# Side-chain swaps in a minibinder against a DUF3143 protein

## The starting design and how it sits

The starting design is a helical minibinder of 63 residues, set against a DUF3143 domain-containing protein from Synechococcales. The target sequence may represent just one domain of that protein.

Target: MTELPDPATPLYAHPLPTLECWLKEIGAVQQRGNICRWDLHLSDWSAELELETEELTVRWHQDGSRTVRQFPYGLSRADVEAAIMLGP

Starting design: SDAARDRIVEVVVEQVSEKRGLSPEEIEEAKEFLYDYLDEYADSANVPFGEVLRALTRFLDSR

Predicted starting complex, target first:
């Protein structure tokens, strides 16, 4: 398993395989039809995470509601992970 | 590895192409550029993702 950089590391400084390892570690599963999109399902909500050109886009779904946030790659992995896992 | 390099190229080209609306010919140029770019590294799988995105963006802007 790829060892992750320090959590304070900005996302843009991660190699792609490392970002993918991180997404797997938090519980996301890569979509079969689009390798840039990842699905995260928790008991209270689900989210689609997409690796875009300037940001990681997170689309939460909870009880029929949808929330979207975009996290620029300059943000730390720790801050982005905390925001994702907080939910909508 | 060759599989990791191919995946990096695929991800970067797909996202940049979607954002810019690249033609099939431009997509092939982008792939050729990225393979050349990554071949300069001993371990292309360890190139920071942001650096790969920036490299392609600069190439396309310079055309």
């Amino acid at each position: 398993m790829t060892e992750l950089p320090d959590p304070a590391t900005p996302l843009y400084a991660h190699p792609l395989p490392t970002l993918e390892c991180w997404l797997k570690e938090i519980g996301a599963v890569q979509q079969r039809g689009n390798i840039c999109r990842w699905d995260l399902h928790l008991s209270d909500w689900s989210a689609e995470l997409e690796l875009e050109t300037e940001e990681l886009t997170v689309r939460w779904h909870q009880d029929g509601s949808r929330t979207v946030r975009q996290f620029p790659y300059g943000l730390s992995r720790a801050d982005v992970e905390a925001a994702i896992m907080l939910g909508p | 590895s060759d599989a990791a390099r191919d995946r990096i190229v695929e991800v970067v080209v797909e996202q940049v192409s979607e954002k810019r609306g690249l033609s099939p010919e431009e997509i092939e140029e982008a792939k050729e550029f990225l393979y050349d770019y990554l071949d300069e590294y001993a371990d292309s799988a360890n190139v920071p993702f942001g650096e790969v995105l920036r490299a392609l963006t600069r190439f396309l802007d310079s055309r």

Every structure and binding outcome here is a computed prediction, with no affinity measurement behind it.

The binder holds on with two regions. Along its helix 1, R7 forms a salt bridge with target E20, while I8, E10 and V11 cover a nonpolar patch made of target L16, I35 and C36. Binder Q15 lies against target C36, L51 and E52 and hydrogen bonds to target E50. Further along, binder E18 sits near the like charge of that same E50, and binder K19 hydrogen bonds to target T53.

The second region is helix 3 and the loop leading into it. Binder P48 rests on target A13, and the backbones of binder F49 and G50 hydrogen bond to those of target H14 and Y12. The F49 ring meets target L16 and L19, and binder L53 leans on target T53.

Each mutant is made from the best design so far and compared with it. Swaps always refer to binder residues.

## P48W

As far as predicted binding goes, P48W is strongly detrimental. The loop proline sits against target A13, and with tryptophan there the binder can no longer be placed with confidence. Proline is compact and restricts the backbone, so it may set up the neighboring backbone hydrogen bonds in a way that a bulky, more flexible residue cannot. The swap is dropped.

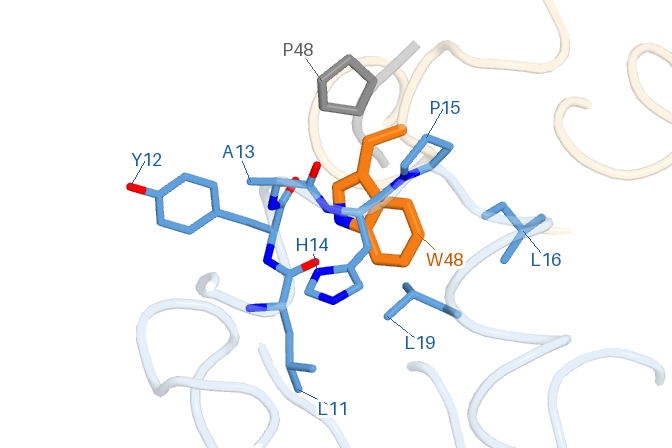
P48W laid onto the earlier design's pose, with the old side chain in gray, the new one in orange and target residues, including Y12, A13 and H14, in blue. In every panel, a dashed line is a polar contact in that particular model; the text counts only contacts that most of the models share.

## I8F

From what the model says, I8F likely diminishes binding a great deal. Binder I8 contacts target L16 from helix 1, whereas the mutant has no reliable bound arrangement. Both side chains are hydrophobic, which suggests a problem of shape: a rigid ring may not fit the space that isoleucine fills. I8 stays.

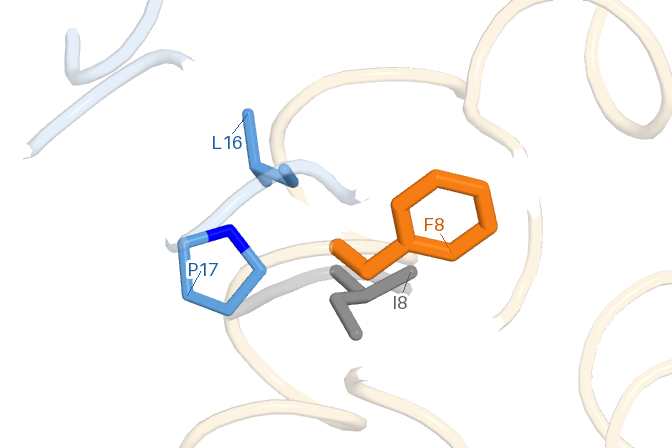
I8F beside target L16 and P17.

## R7L and E10W

The pair R7L and E10W seems to hurt modelled binding badly. Beforehand, binder R7 pairs with target E20 and binder E10 lies on target I35. Afterward, the binder's position is uncertain. Leucine cannot make a polar link to a carboxylate, and tryptophan may crowd the surface, but the two effects cannot be separated. Neither swap is kept.

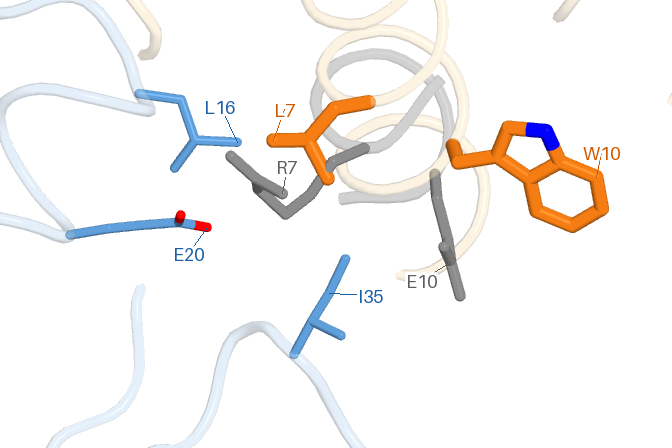
R7L and E10W with target L16, E20 and I35.

## K19R and F49E

The binder with K19R and F49E is predicted to fall far short of the best design so far. No dependable placement emerges to show what replaces the contacts of binder K19 with target T53, or of binder F49 with target L16 and L19. Lysine to arginine is a mild change, while glutamate would put a charge against two leucines. F49E is therefore the likelier cause, though it is not tested alone. Both swaps are discarded.

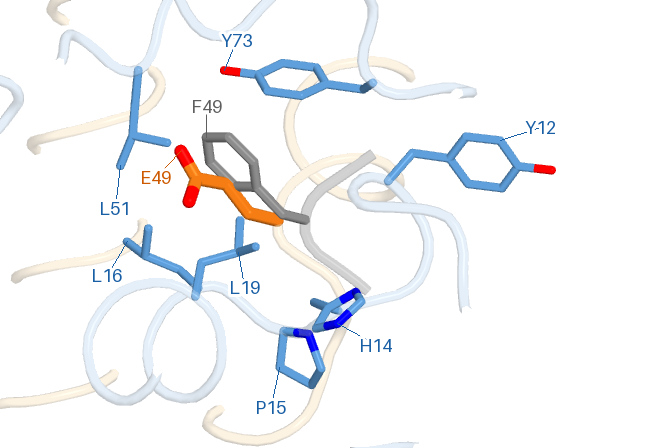
F49E laid onto the earlier design's pose, among target residues including H14, L16, L19 and Y73.

## R7A and A45V

In this binder, R7A with A45V reduces predicted binding. Binder A45 only grazes target P15 and P17 from the loop, while binder R7 has its salt bridge to target E20. The mutant settles into no clear position. Losing the polar link at position 7 is a plausible cause, shared with the R7L mutant, but the branched valine could also contribute. The starting design remains in place.

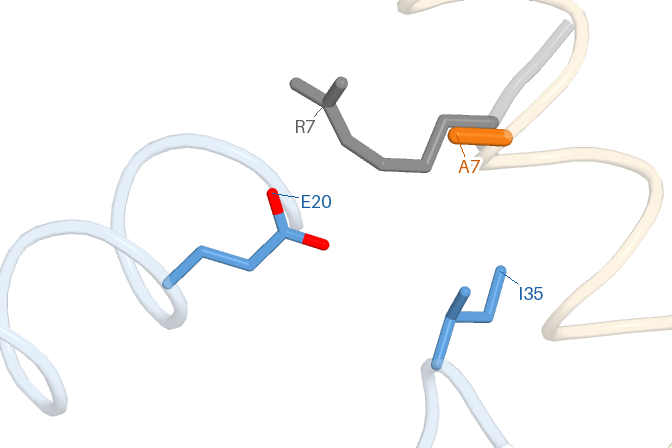
R7A with target E20 and I35.

## I8F and V47I

For binding to the target, I8F with V47I is computed to be highly detrimental. Binder I8 and, more faintly, V47 both touch target L16, and V47 also skims target P15. The mutant's contacts cannot be read with confidence. Since I8F alone causes a large predicted loss, all we learn about V47I is that it offers no rescue. Neither is retained.

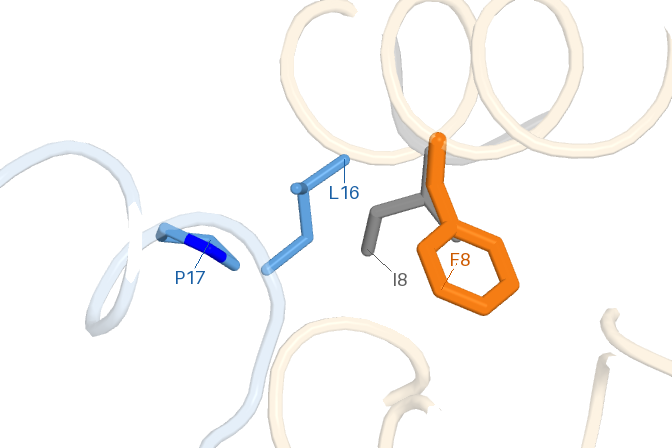
I8F in the double mutant, beside target L16 and P17.

## Q15I

According to the model, Q15I likely enhances binding by a wide margin. Isoleucine gives up glutamine's hydrogen bond to target E50, keeps the contacts with target C36, L51 and E52, and adds target T53. Other contacts along helix 1 shift too: binder I8 gains target P17, binder E14 gains target I35 and C36, and binder V11 loses target C36.

A reasonable reading is that this spot rewards nonpolar fit more than a hydrogen bond. An amide must shed water to enter an interface, and its new bond may not repay that cost, whereas isoleucine suits the neighboring cysteine and leucine. The Q15I mutant becomes the best design so far.

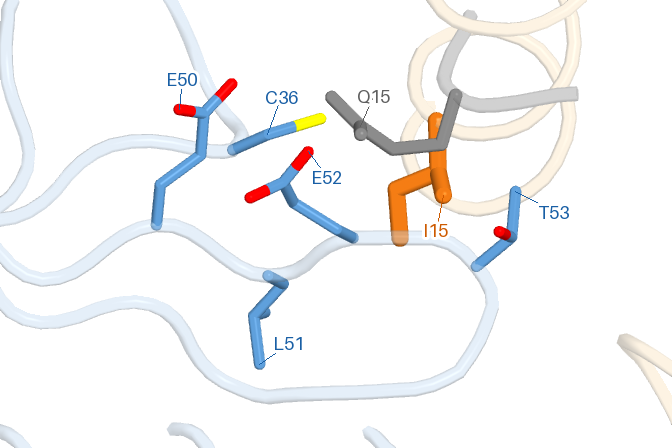
Q15I with target C36, E50, L51, E52 and T53.

## A45E

A45E seems not to matter for predicted binding. Glutamate, like alanine, only brushes target P15 and P17. This loop position probably leaves the new charge in water, where it costs little and adds little. The swap is not carried forward.

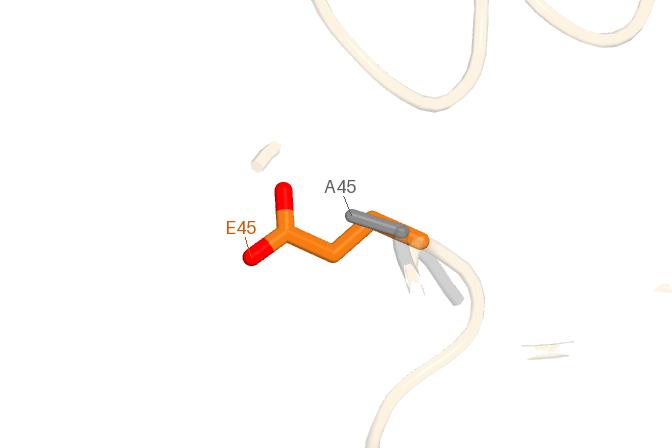
A45E, with no target residue near enough to be drawn.

## N46A

The binder with N46A roughly matches the best design so far in predicted binding. Either residue makes only glancing contact with target P15, so the asparagine amide appears to do little at the interface. N46 stays.

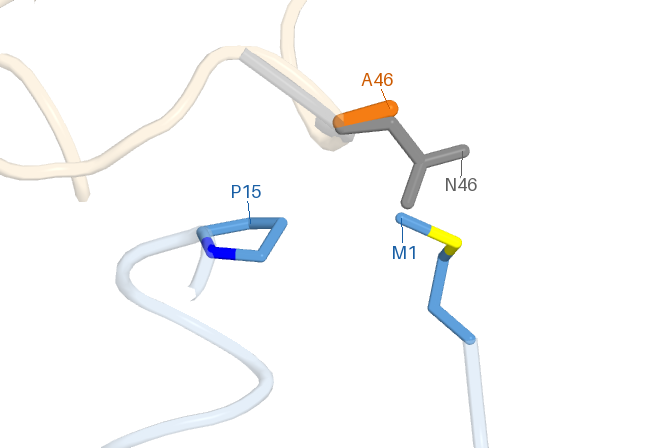
N46A with target M1 and P15.

## F49Y

In this binder, F49Y reduces modelled binding. In the best design so far, binder F49 nestles against target L16, L19 and Y73, and its backbone bonds to those of target Y12 and H14. Tyrosine preserves all of this and adds a hydrogen bond to target Y73, so the contacts alone do not explain the loss. Perhaps burying a hydroxyl in this largely nonpolar site costs more than the bond returns. Phenylalanine is retained.

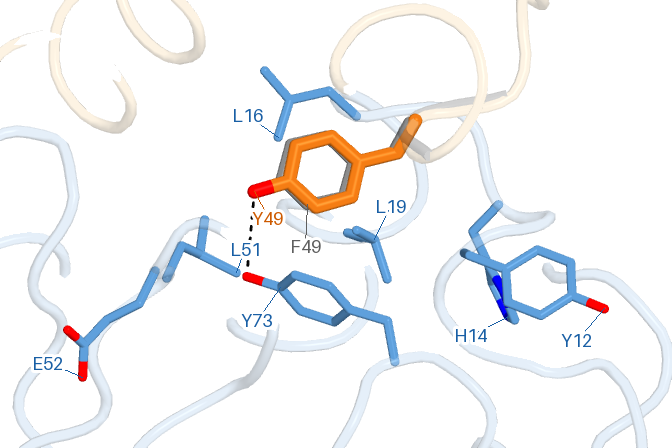
F49Y among target residues including L16, L19, L51 and Y73.

## R7H and E14Q

As far as predicted binding goes, R7H with E14Q is beneficial. Going in, binder R7 has a salt bridge to target E20 and a hydrogen bond to target Q30. Histidine instead lies against E20 and hydrogen bonds to it. At binder position 14, glutamine keeps the contact with target C36, loses the one with target I35 and gains a hydrogen bond to target N34.

The salt bridge is thus dispensable here, perhaps because a shorter polar partner serves target E20 well enough. Neither swap is tested alone, so the credit belongs to the pair. Both join Q15I in the best design so far.

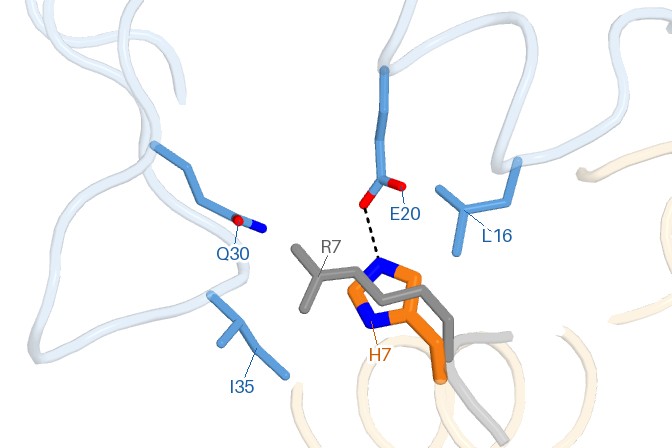
R7H with target L16, E20, Q30 and I35.

## Y41Q

From what the model says, Y41Q likely has no real effect on binding. Neither residue at this loop position keeps up a contact with the target, which fits the unchanged outcome. The swap is left behind.

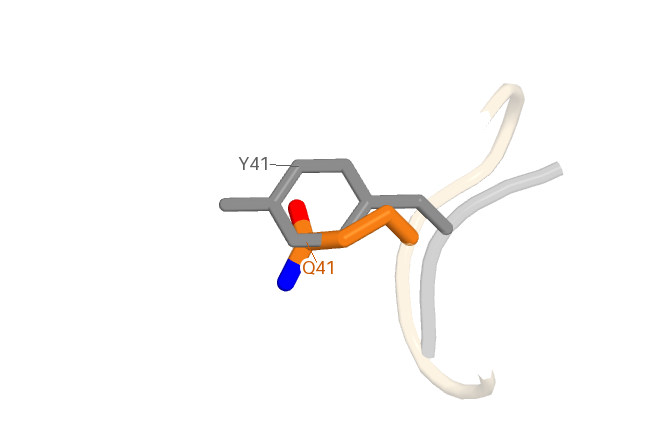
Y41Q, with no target residue within drawing range.

## V16E and N46A

Together, V16E and N46A seem to make little difference to computed binding. Binder V16 scarcely reaches target T53, while the longer glutamate rests against it. Binder K19 gains a hydrogen bond to that threonine, but binder E10 loses contact with target I35. Position 46 still just skims target P15. The gains and the loss may cancel, or each may be minor. Neither swap is adopted.

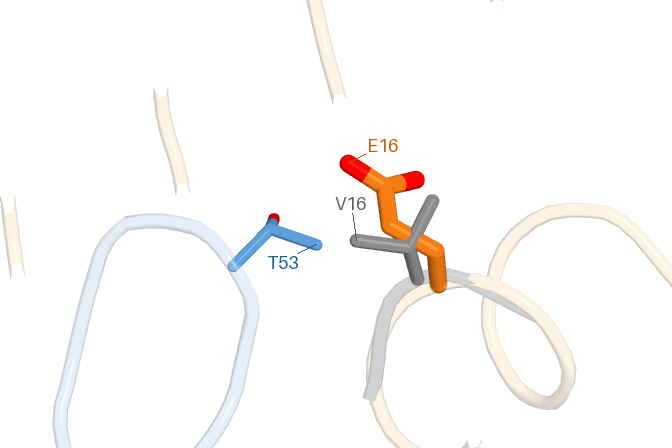
V16E beside target T53.

## E18K and N46A

The binder with E18K and N46A is expected to bind about as well as the best design so far. Lysine turns the like-charge encounter with target E50 into a salt bridge, but it also comes close to the positive target R37, apparently trading one repulsion for another. N46A leaves the faint contact with target P15 as it is. Both swaps are set aside.

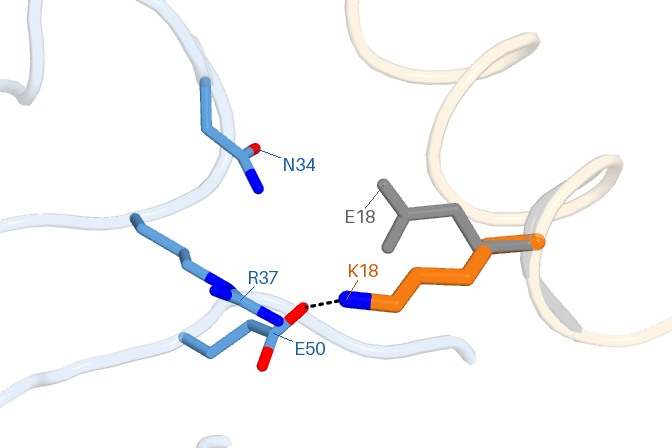
E18K with target N34, R37 and E50.

## T57K

In this binder, T57K does not appreciably alter predicted binding. The helix 3 threonine has no lasting target contact, whereas lysine reaches the backbone of target T53 with a hydrogen bond and forms a salt bridge with target E54. These additions bring no evident reward, possibly because water competes for them and a flexible lysine must lose freedom to make them. T57 stays.

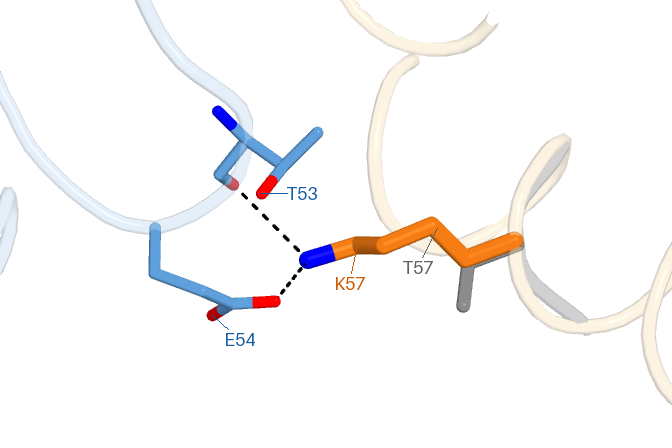
T57K with target T53 and E54.

## V16E and A45E

For binding to the target, V16E with A45E is predicted to be neutral. As in the earlier V16E mutant, binder E16 settles against target T53, binder K19 hydrogen bonds to it, and binder E10 lets go of target I35. Position 45 remains at the fringe of target P15 and P17. The repeated pattern suggests that V16E redistributes contacts without a net gain. The pair is not kept.

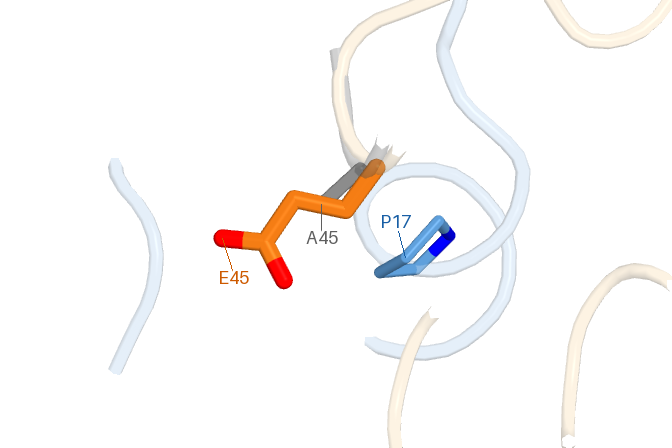
A45E, from the mutant that also carries V16E, with target P17.

## Y41Q and A45E

The model suggests that Y41Q with A45E leaves binding about the same. Binder position 41 still has no persistent partner, and position 45 still only grazes target P15 and P17. Two loop swaps that look neutral separately also look neutral together, and neither goes forward.

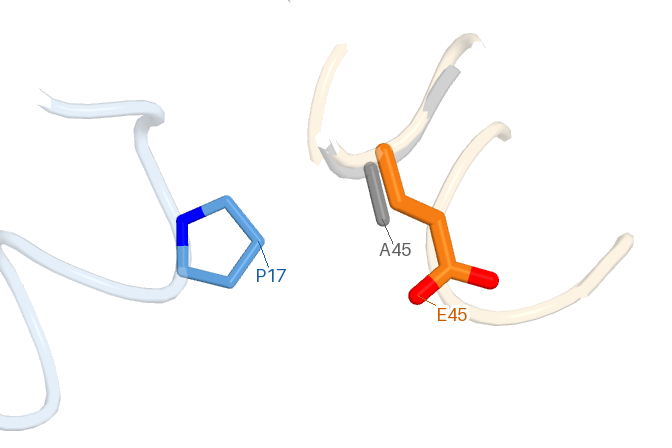
A45E, from the mutant that also carries Y41Q, with target P17.

## N46A and T57K

Combining N46A and T57K seems not to matter for modelled binding. Binder K57 again makes the links that threonine lacks, to target E54 and the backbone of target T53, while position 46 keeps its light touch on target P15. This agrees with each swap's result alone, and the best design so far is unchanged.

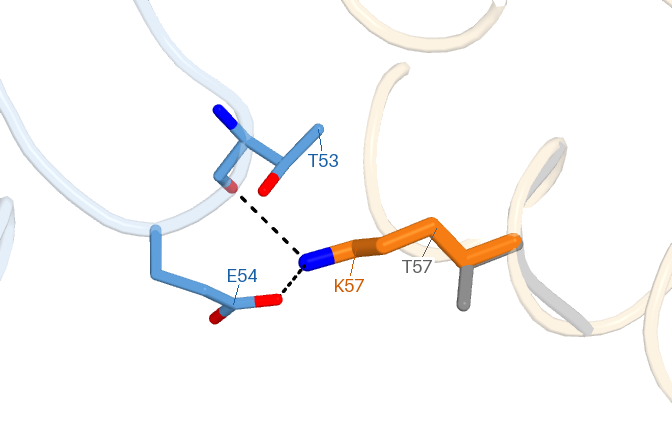
T57K, from the mutant that also carries N46A, with target T53 and E54.

## The final design

The best design overall carries R7H, E14Q and Q15I. It is predicted to bind far better than the starting design, and its interface is modelled with confidence.

Final design: SDAARDHIVEVVVQIVSEKRGLSPEEIEEAKEFLYDYLDEYADSANVPFGEVLRALTRFLDSR

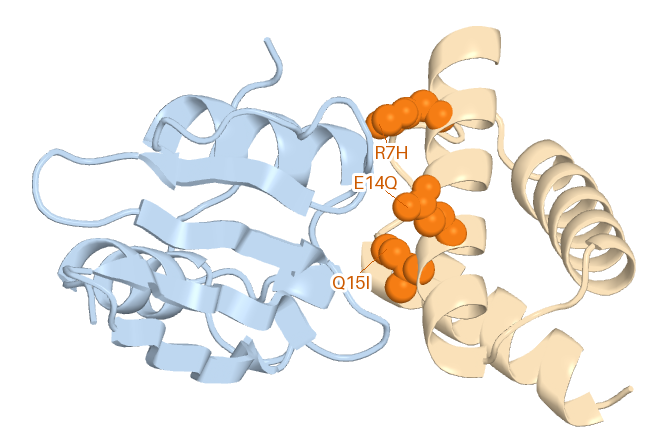
The whole final complex, with the target in pale blue, the binder in pale orange and the side chains changed by R7H, E14Q and Q15I as orange spheres.

## What this target wants from a binder

Along helix 1, the predictions favor branched nonpolar side chains. The clearest case is isoleucine at binder position 15, against target C36, L51, E52 and T53. Binder I8 and V11 extend that surface over target L16, P17 and I35, and phenylalanine is to be avoided at position 8. Beside this strip, the favored combination is histidine at 7 and glutamine at 14, hydrogen bonding to target E20 and N34. Nonpolar residues at 7 fare poorly, although they appear only alongside other swaps.

At the start of helix 3, the predictions favor proline over tryptophan at binder position 48, and phenylalanine at 49 against target L16, L19 and Y73. The backbones of binder F49 and G50 pair with the target loop at Y12 and H14. Added polarity at 49 is best avoided: even a hydroxyl lowers predicted binding, and the double mutant with a charge there fares far worse than its parent.

The swaps tried at binder positions 16, 18, 41, 45, 46 and 57 leave predicted binding about the same, even when they add a salt bridge. Overall, the predictions favor a well-fitted nonpolar center with suitable hydrogen-bonding partners beside it, and give little reward for extra charge pairs at the edge.